# Editing a nanobody against ribosomal protein mS25

The target is small ribosomal subunit protein mS25 from Neoptera.

Target sequence: MPFMKGKAPIRRTLRYLEAGGLILKERVKVFCVNYNVFGDHHKGARDFVFWHLPQIQYKNPSVQVVTLTNMTPSPYITCFFDTGERMLIDIDSKTKEEVHAHLKKVICKSEYVTHLTPHTIINFP

Starting nanobody, numbered sequentially along its chain: QVQLQESGGGLVQPGGSLRLSCAASGSSLSGYIVGWYRQPPGKQREWVATILPNGNTFYADSVKGRFAISRDNAKNTVYLQMNDLKPEDTAVYYCNALQGRSESWGQGTQVTVSS

Every structure and binding effect described here is computed, not measured.

## CDR2 and CDR3 around target F80 and R86

Imagine a mutant that differs from the starting nanobody only by L52M/R101H/E103Q. How does its affinity compare?

Predicted affinity is far lower. Originally, binder L52 rests against target V66 and F80, R101 grazes target L88 and D90, and E103 forms a salt bridge with target R86. The mutant cannot be placed reliably, so no single edit can be blamed.

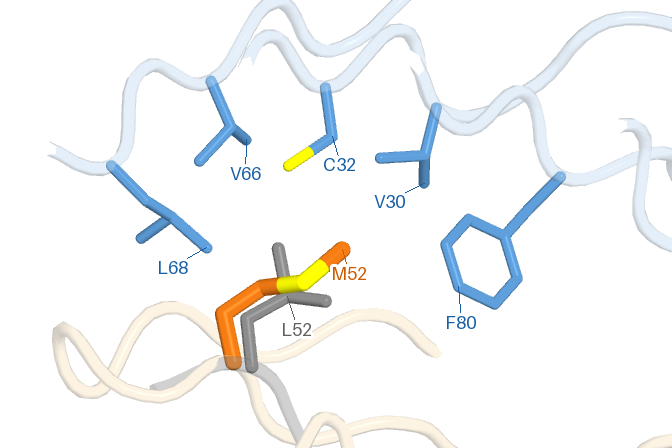
L52M is shown with the old side chain in gray, the new in orange, and target V30, V66, L68 and F80 in blue. Throughout, dashed lines are the polar contacts of just the one model drawn; the discussion ignores those that don't recur across predictions.

Would G100I make a better or a worse binder?

Neither; predicted binding stays comparable. The glycine's backbone hydrogen bond to target Y76 gives way to isoleucine packing against target Y76 and L88, perhaps an even trade. The start remains the running best.

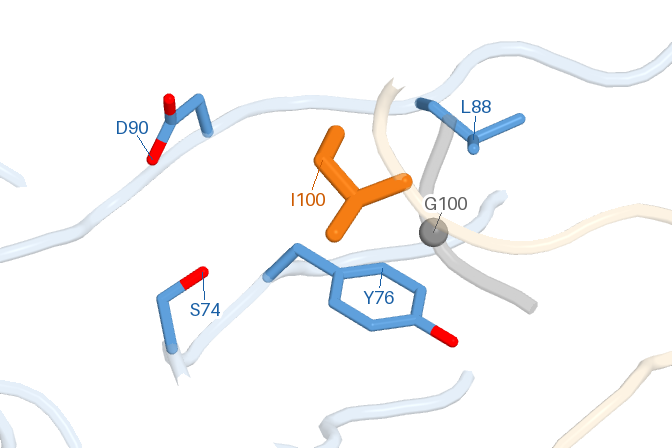
G100I is shown with target Y76, L88 and D90.

Does L98E outperform the running best?

No, it is predicted to underperform. Binder L98 lies against target R86. Glutamate keeps that contact, adding a salt bridge to it and a hydrogen bond to target H119. These gains may not repay the cost of stripping water from a charge.

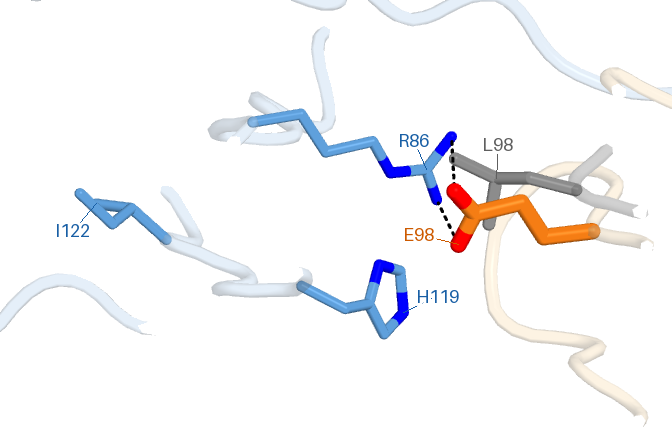
L98E is shown with target R86, H119 and I122.

Suppose the edit is L98K instead. What happens to affinity?

It is predicted to fall sharply, and no reliable bound structure emerges. Lysine would bring a positive charge to where leucine meets target R86, so repulsion is plausible. Both charges lose, suggesting a site suited to nonpolar side chains.

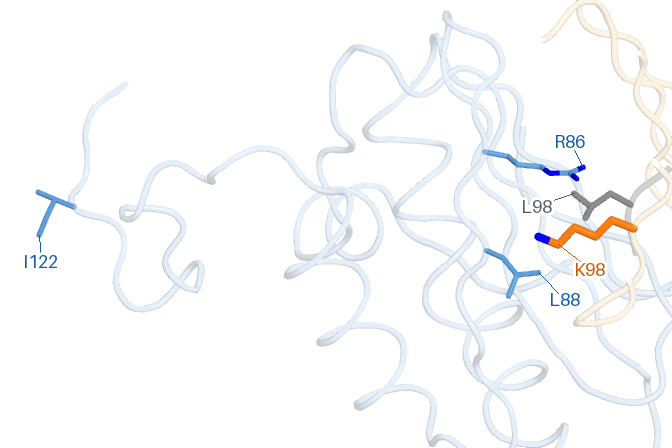
L98K is shown with target R86, L88 and I122.

Is the binder better or worse with L98E/R101V?

Far worse, by prediction. Binder E98 again pairs with target R86, while V101 brushes target L88 and loses arginine's faint contact with target D90. The drop exceeds that of L98E alone, implicating R101V, though such light contacts hardly explain why.

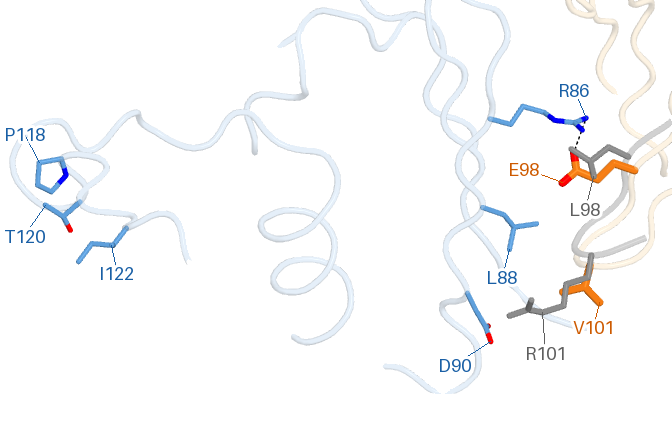
L98E/R101V is shown with target R86, L88 and D90.

Does G31L/F58S/L98S beat the running best?

No, its modelled binding is far weaker. Binder L31 gains packing on target M71 and S98 still meets target R86, but S58 gives up the ring's packing on target V30 and F80. The binder shifts, and its Y37 and N96 lose their hydrogen bonds to target R86. Shrinking two hydrophobic side chains may unseat it.

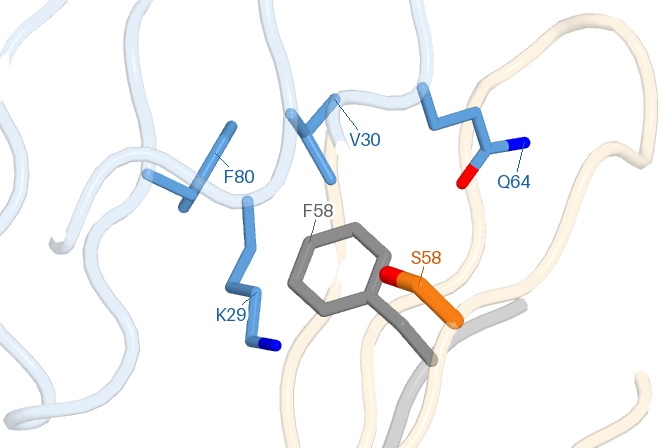
F58S is shown with target V30, Q64 and F80.

## CDR3 and CDR1 around target D90, L88 and M71

Picture the starting nanobody with only S30N/G100L. Where does its affinity stand?

It is predicted to be higher, and this mutant becomes the running best. Binder L100 exchanges glycine's backbone hydrogen bond for packing on target Y76 and D90, and binder L98 now reaches target L88. Binder position 30 makes no lasting contact before or after, so leucine is the likelier cause, perhaps fitting better than isoleucine, which branches nearer the backbone.

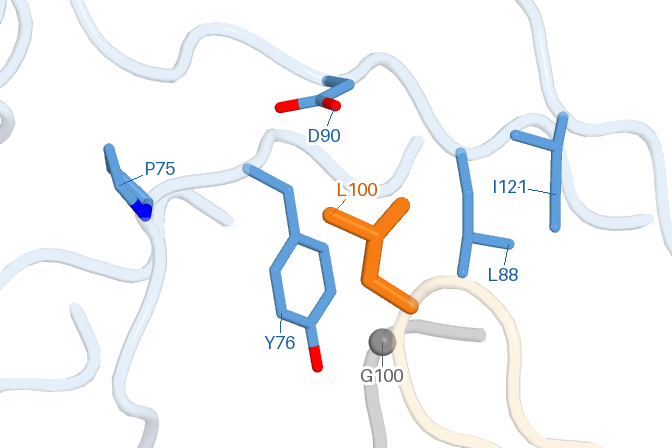
G100L is shown with target Y76, L88 and D90.

Would adding R101Y help or hurt binding?

It is predicted to help, and is carried forward. In the running best, binder R101 forms a salt bridge with target D90. Tyrosine instead hydrogen-bonds to target D90 and N123 and lies against D90 and I121, while binder L100 gains target L88. A ring with a hydroxyl seems to suit this partly polar, partly hydrophobic patch.

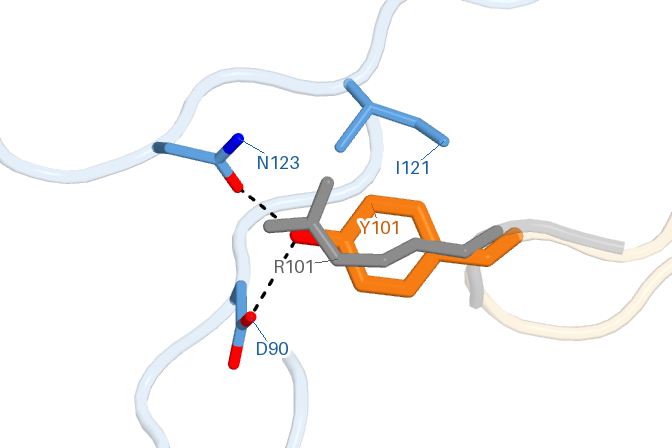
R101Y is shown with target D90, I121 and N123.

Does G31A/L98K/Y101W outperform this running best?

No, it falls far behind in predicted binding. Binder A31 only skims target M71, and K98 loses target H119 while sitting against the like-charged R86. Binder W101 loses tyrosine's hydrogen bonds and its packing on target I121. Either CDR3 edit could account for the decline.

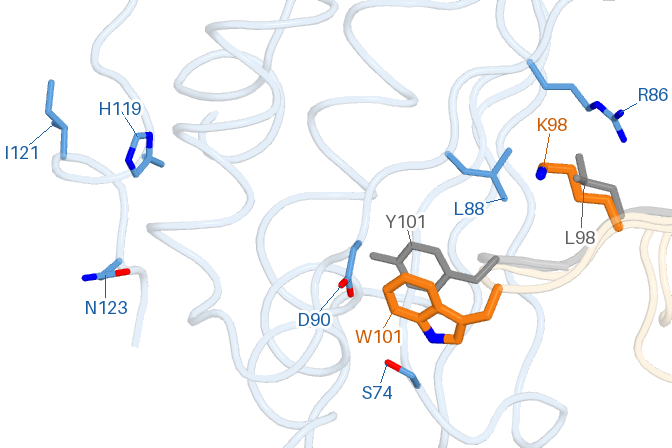
L98K/Y101W is shown with target R86, L88, D90 and I121.

Imagine the running best with L29F/G31T/L98F. How does affinity compare?

Computed affinity is higher, and all three edits are kept. Binder F98 retains target R86 and L88, loses H119, and extends over the strand residues T78 and F80. Binder T31 settles against target M71, which glycine only grazed, while position 29 still has no stable contact. Broader packing probably helps, though no edit is isolated.

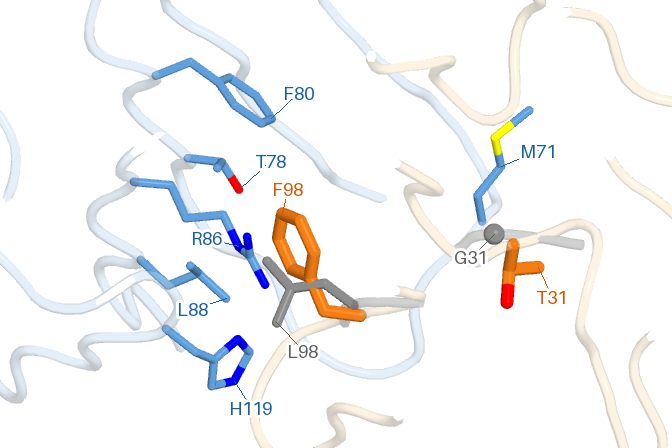
G31T/L98F is shown with target M71, T78, F80, R86 and L88.

Does N96E/F98W/Q99Y yield a better or a worse binder?

A worse one is predicted. Binder E96 turns a hydrogen bond with target R86 into a salt bridge, W98 keeps phenylalanine's partners, and Y99 hydrogen-bonds to the backbone of target M71. However, binder T31, Y37 and L100 lose contacts with target M71, R86 and L88, respectively. The bulkier rings may displace their neighbors.

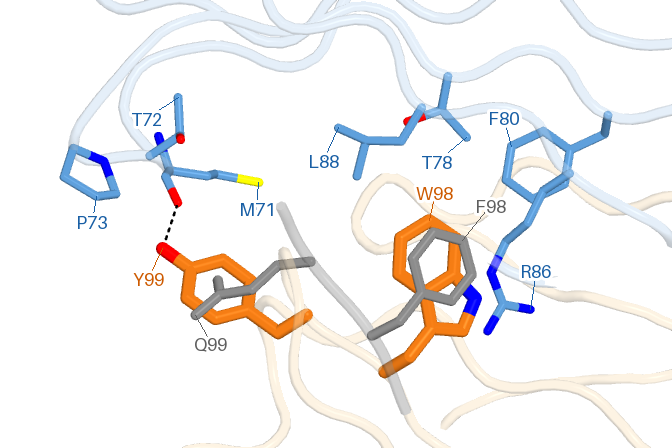
F98W/Q99Y is shown with target M71, T78, F80 and R86.

Can F98Y/S102Q outdo the running best?

No, it is expected to bind less well. Binder Y98 keeps target T78, F80 and R86 but loses L88, and binder L100 slips off target D90. Binder position 102 has no lasting contact either way, so the added hydroxyl at 98 is the likelier cause.

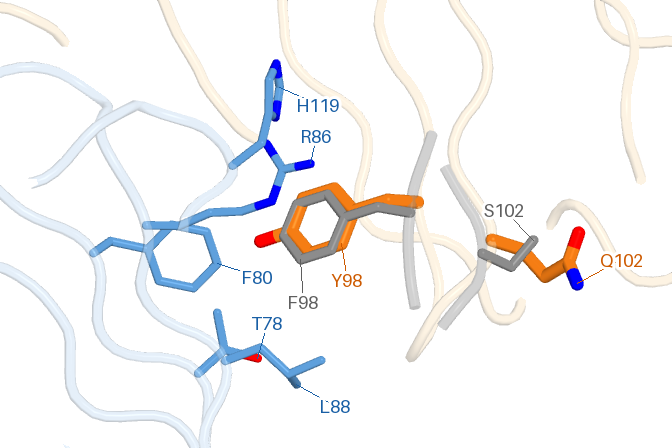
F98Y/S102Q is shown with target T78, F80, R86 and L88.

## The flanks around target V30 and Y76

Suppose F58V is the only edit. Does affinity rise or fall?

It is predicted to stay roughly unchanged, and the edit is not kept. Valine holds target V30 and trades F80 for K29. Binder I33 and L52 also lose target F80, but binder W47 picks it up, which may compensate.

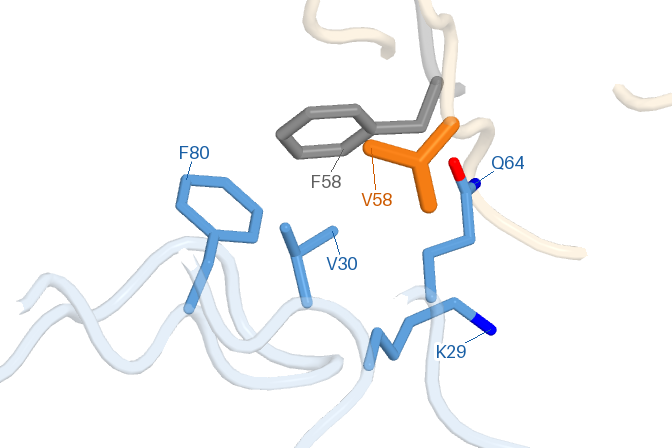
F58V is shown with target K29, V30 and F80.

Would F58Y leave the binder better or worse?

Worse, according to the prediction. Tyrosine keeps target V30 and gains packing and a hydrogen bond with target Q64, but leaves F80. Valine also leaves target F80 without penalty, so that loss alone is no explanation; accommodating the hydroxyl may carry its own cost.

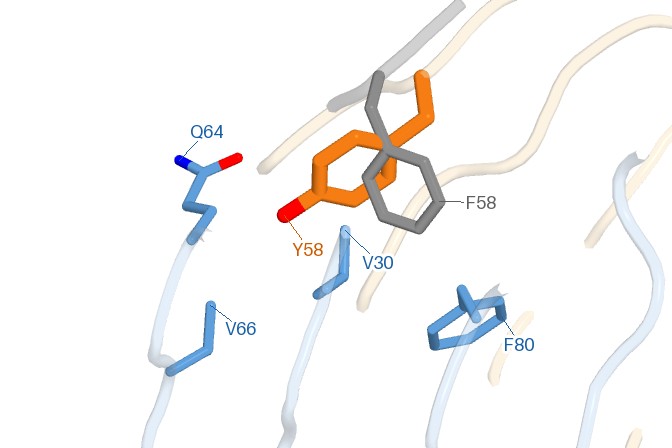
F58Y is shown with target V30, Q64 and F80.

Does F98L/Y101S outperform the running best?

No, predicted binding is much weaker. Binder L98 cannot match the ring's reach to target T78 and F80, and S101 loses target D90 and I121. Between them, binder L100 lets go of target L88 and D90, suggesting that these side chains support one another.

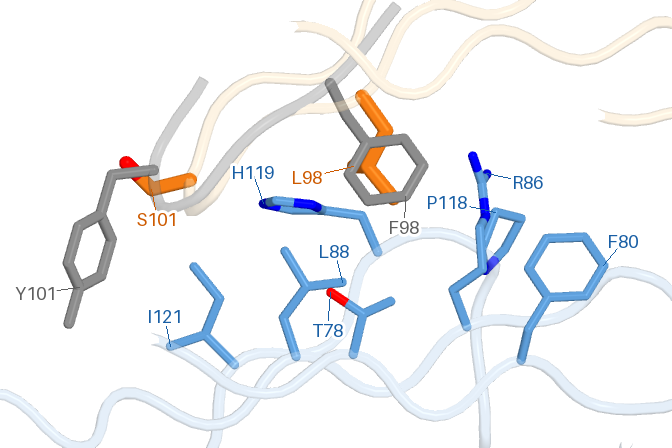
F98L/Y101S is shown with target T78, F80, L88 and I121.

Consider a mutant differing only by N56I. How does its affinity compare?

Modelled affinity is comparable, so the running best stands. Binder N56 brushes target Q64 and V66, and isoleucine sits more firmly against V66. That extra contact brings no evident benefit.

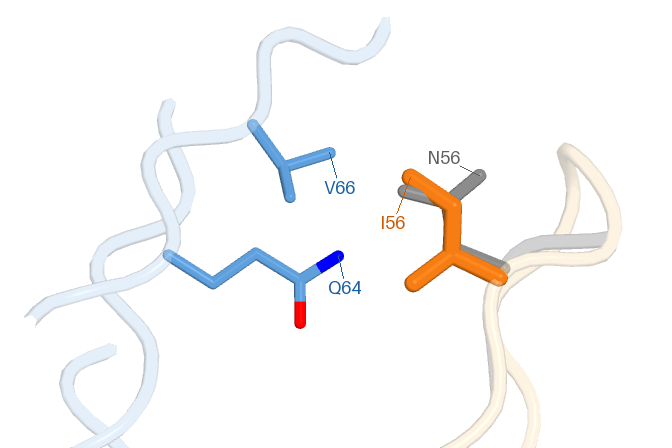
N56I is shown with target Q64 and V66.

Does L100N make the binder better or worse?

It is predicted to make it far worse. Leucine's packing on target Y76, L88 and D90 is replaced by contact with target P73 and a backbone hydrogen bond to Y76. Binder F98 also loses target T78 and F80, and Y101 its hydrogen bond to target D90. Leucine appears to brace the loop.

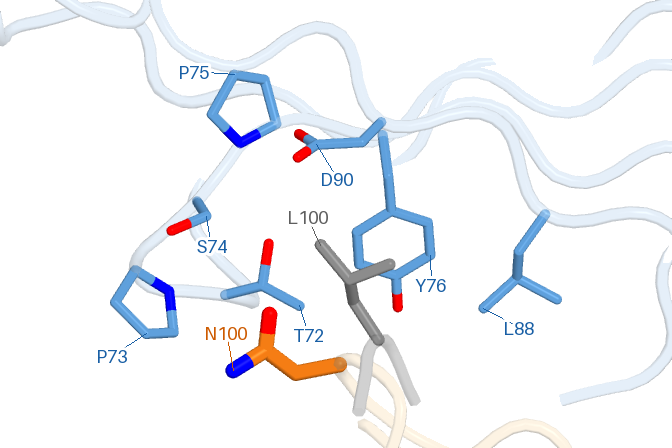
L100N is shown with target P73, Y76, L88 and D90.

Does I33S/Y59K/S102D surpass the running best?

No, they are predicted to perform alike, and the edits are dropped. Binder S33 loses isoleucine's contact with target F80, K59 just reaches target K29, and position 102 still has no regular partner. Binder F98 loses target T78, but new packing of binder W47 and F58 on target K29 may offset the losses.

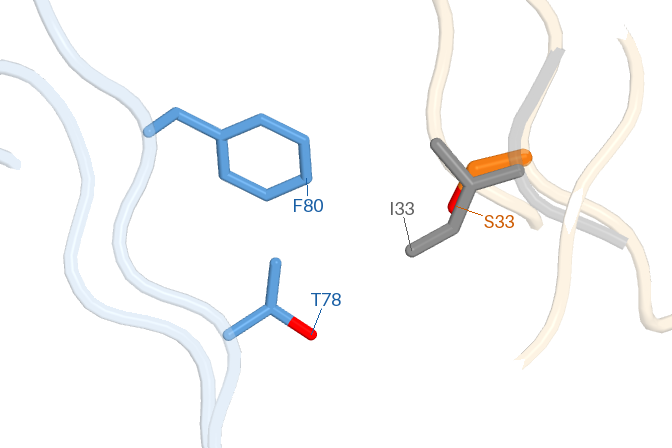
I33S is shown with target T78 and F80.

## The whole interface

The best design overall carries L29F/S30N/G31T/L98F/G100L/R101Y and is predicted to bind far better than the start.

Final sequence: QVQLQESGGGLVQPGGSLRLSCAASGSSFNTYIVGWYRQPPGKQREWVATILPNGNTFYADSVKGRFAISRDNAKNTVYLQMNDLKPEDTAVYYCNAFQLYSESWGQGTQVTVSS

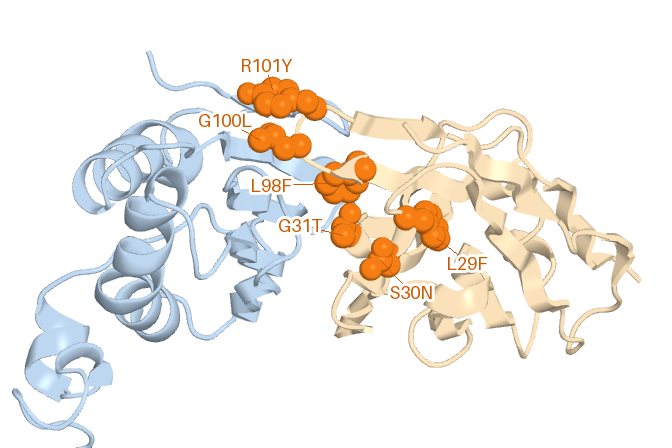
The final complex is shown with the target pale blue, the binder pale orange, and side chains that differ from the start as orange spheres.

The predictions favor a CDR3 that covers the target's strands with well-fitted, uncharged side chains: phenylalanine at 98 over target T78, F80, R86 and L88; leucine at 100 against target Y76, L88 and D90; and tyrosine at 101, hydrogen-bonded to target D90 and resting on I121. Binder Y37, N96 and E103 supply polar partners for target R86, while binder T31 meets target M71. In CDR2, position 58 favors a nonpolar side chain against target V30, with phenylalanine and valine doing equally well. Binder positions 33, 56, 59 and 102 appear more tolerant.

The predictions disfavor either charge at binder position 98, asparagine at 100 and tyrosine at 58. Combined edits also caution, less directly, against rings larger than phenylalanine at 98 and against replacing Y101. A new hydrogen bond or salt bridge is no assurance of better predicted binding here, especially when it costs existing packing.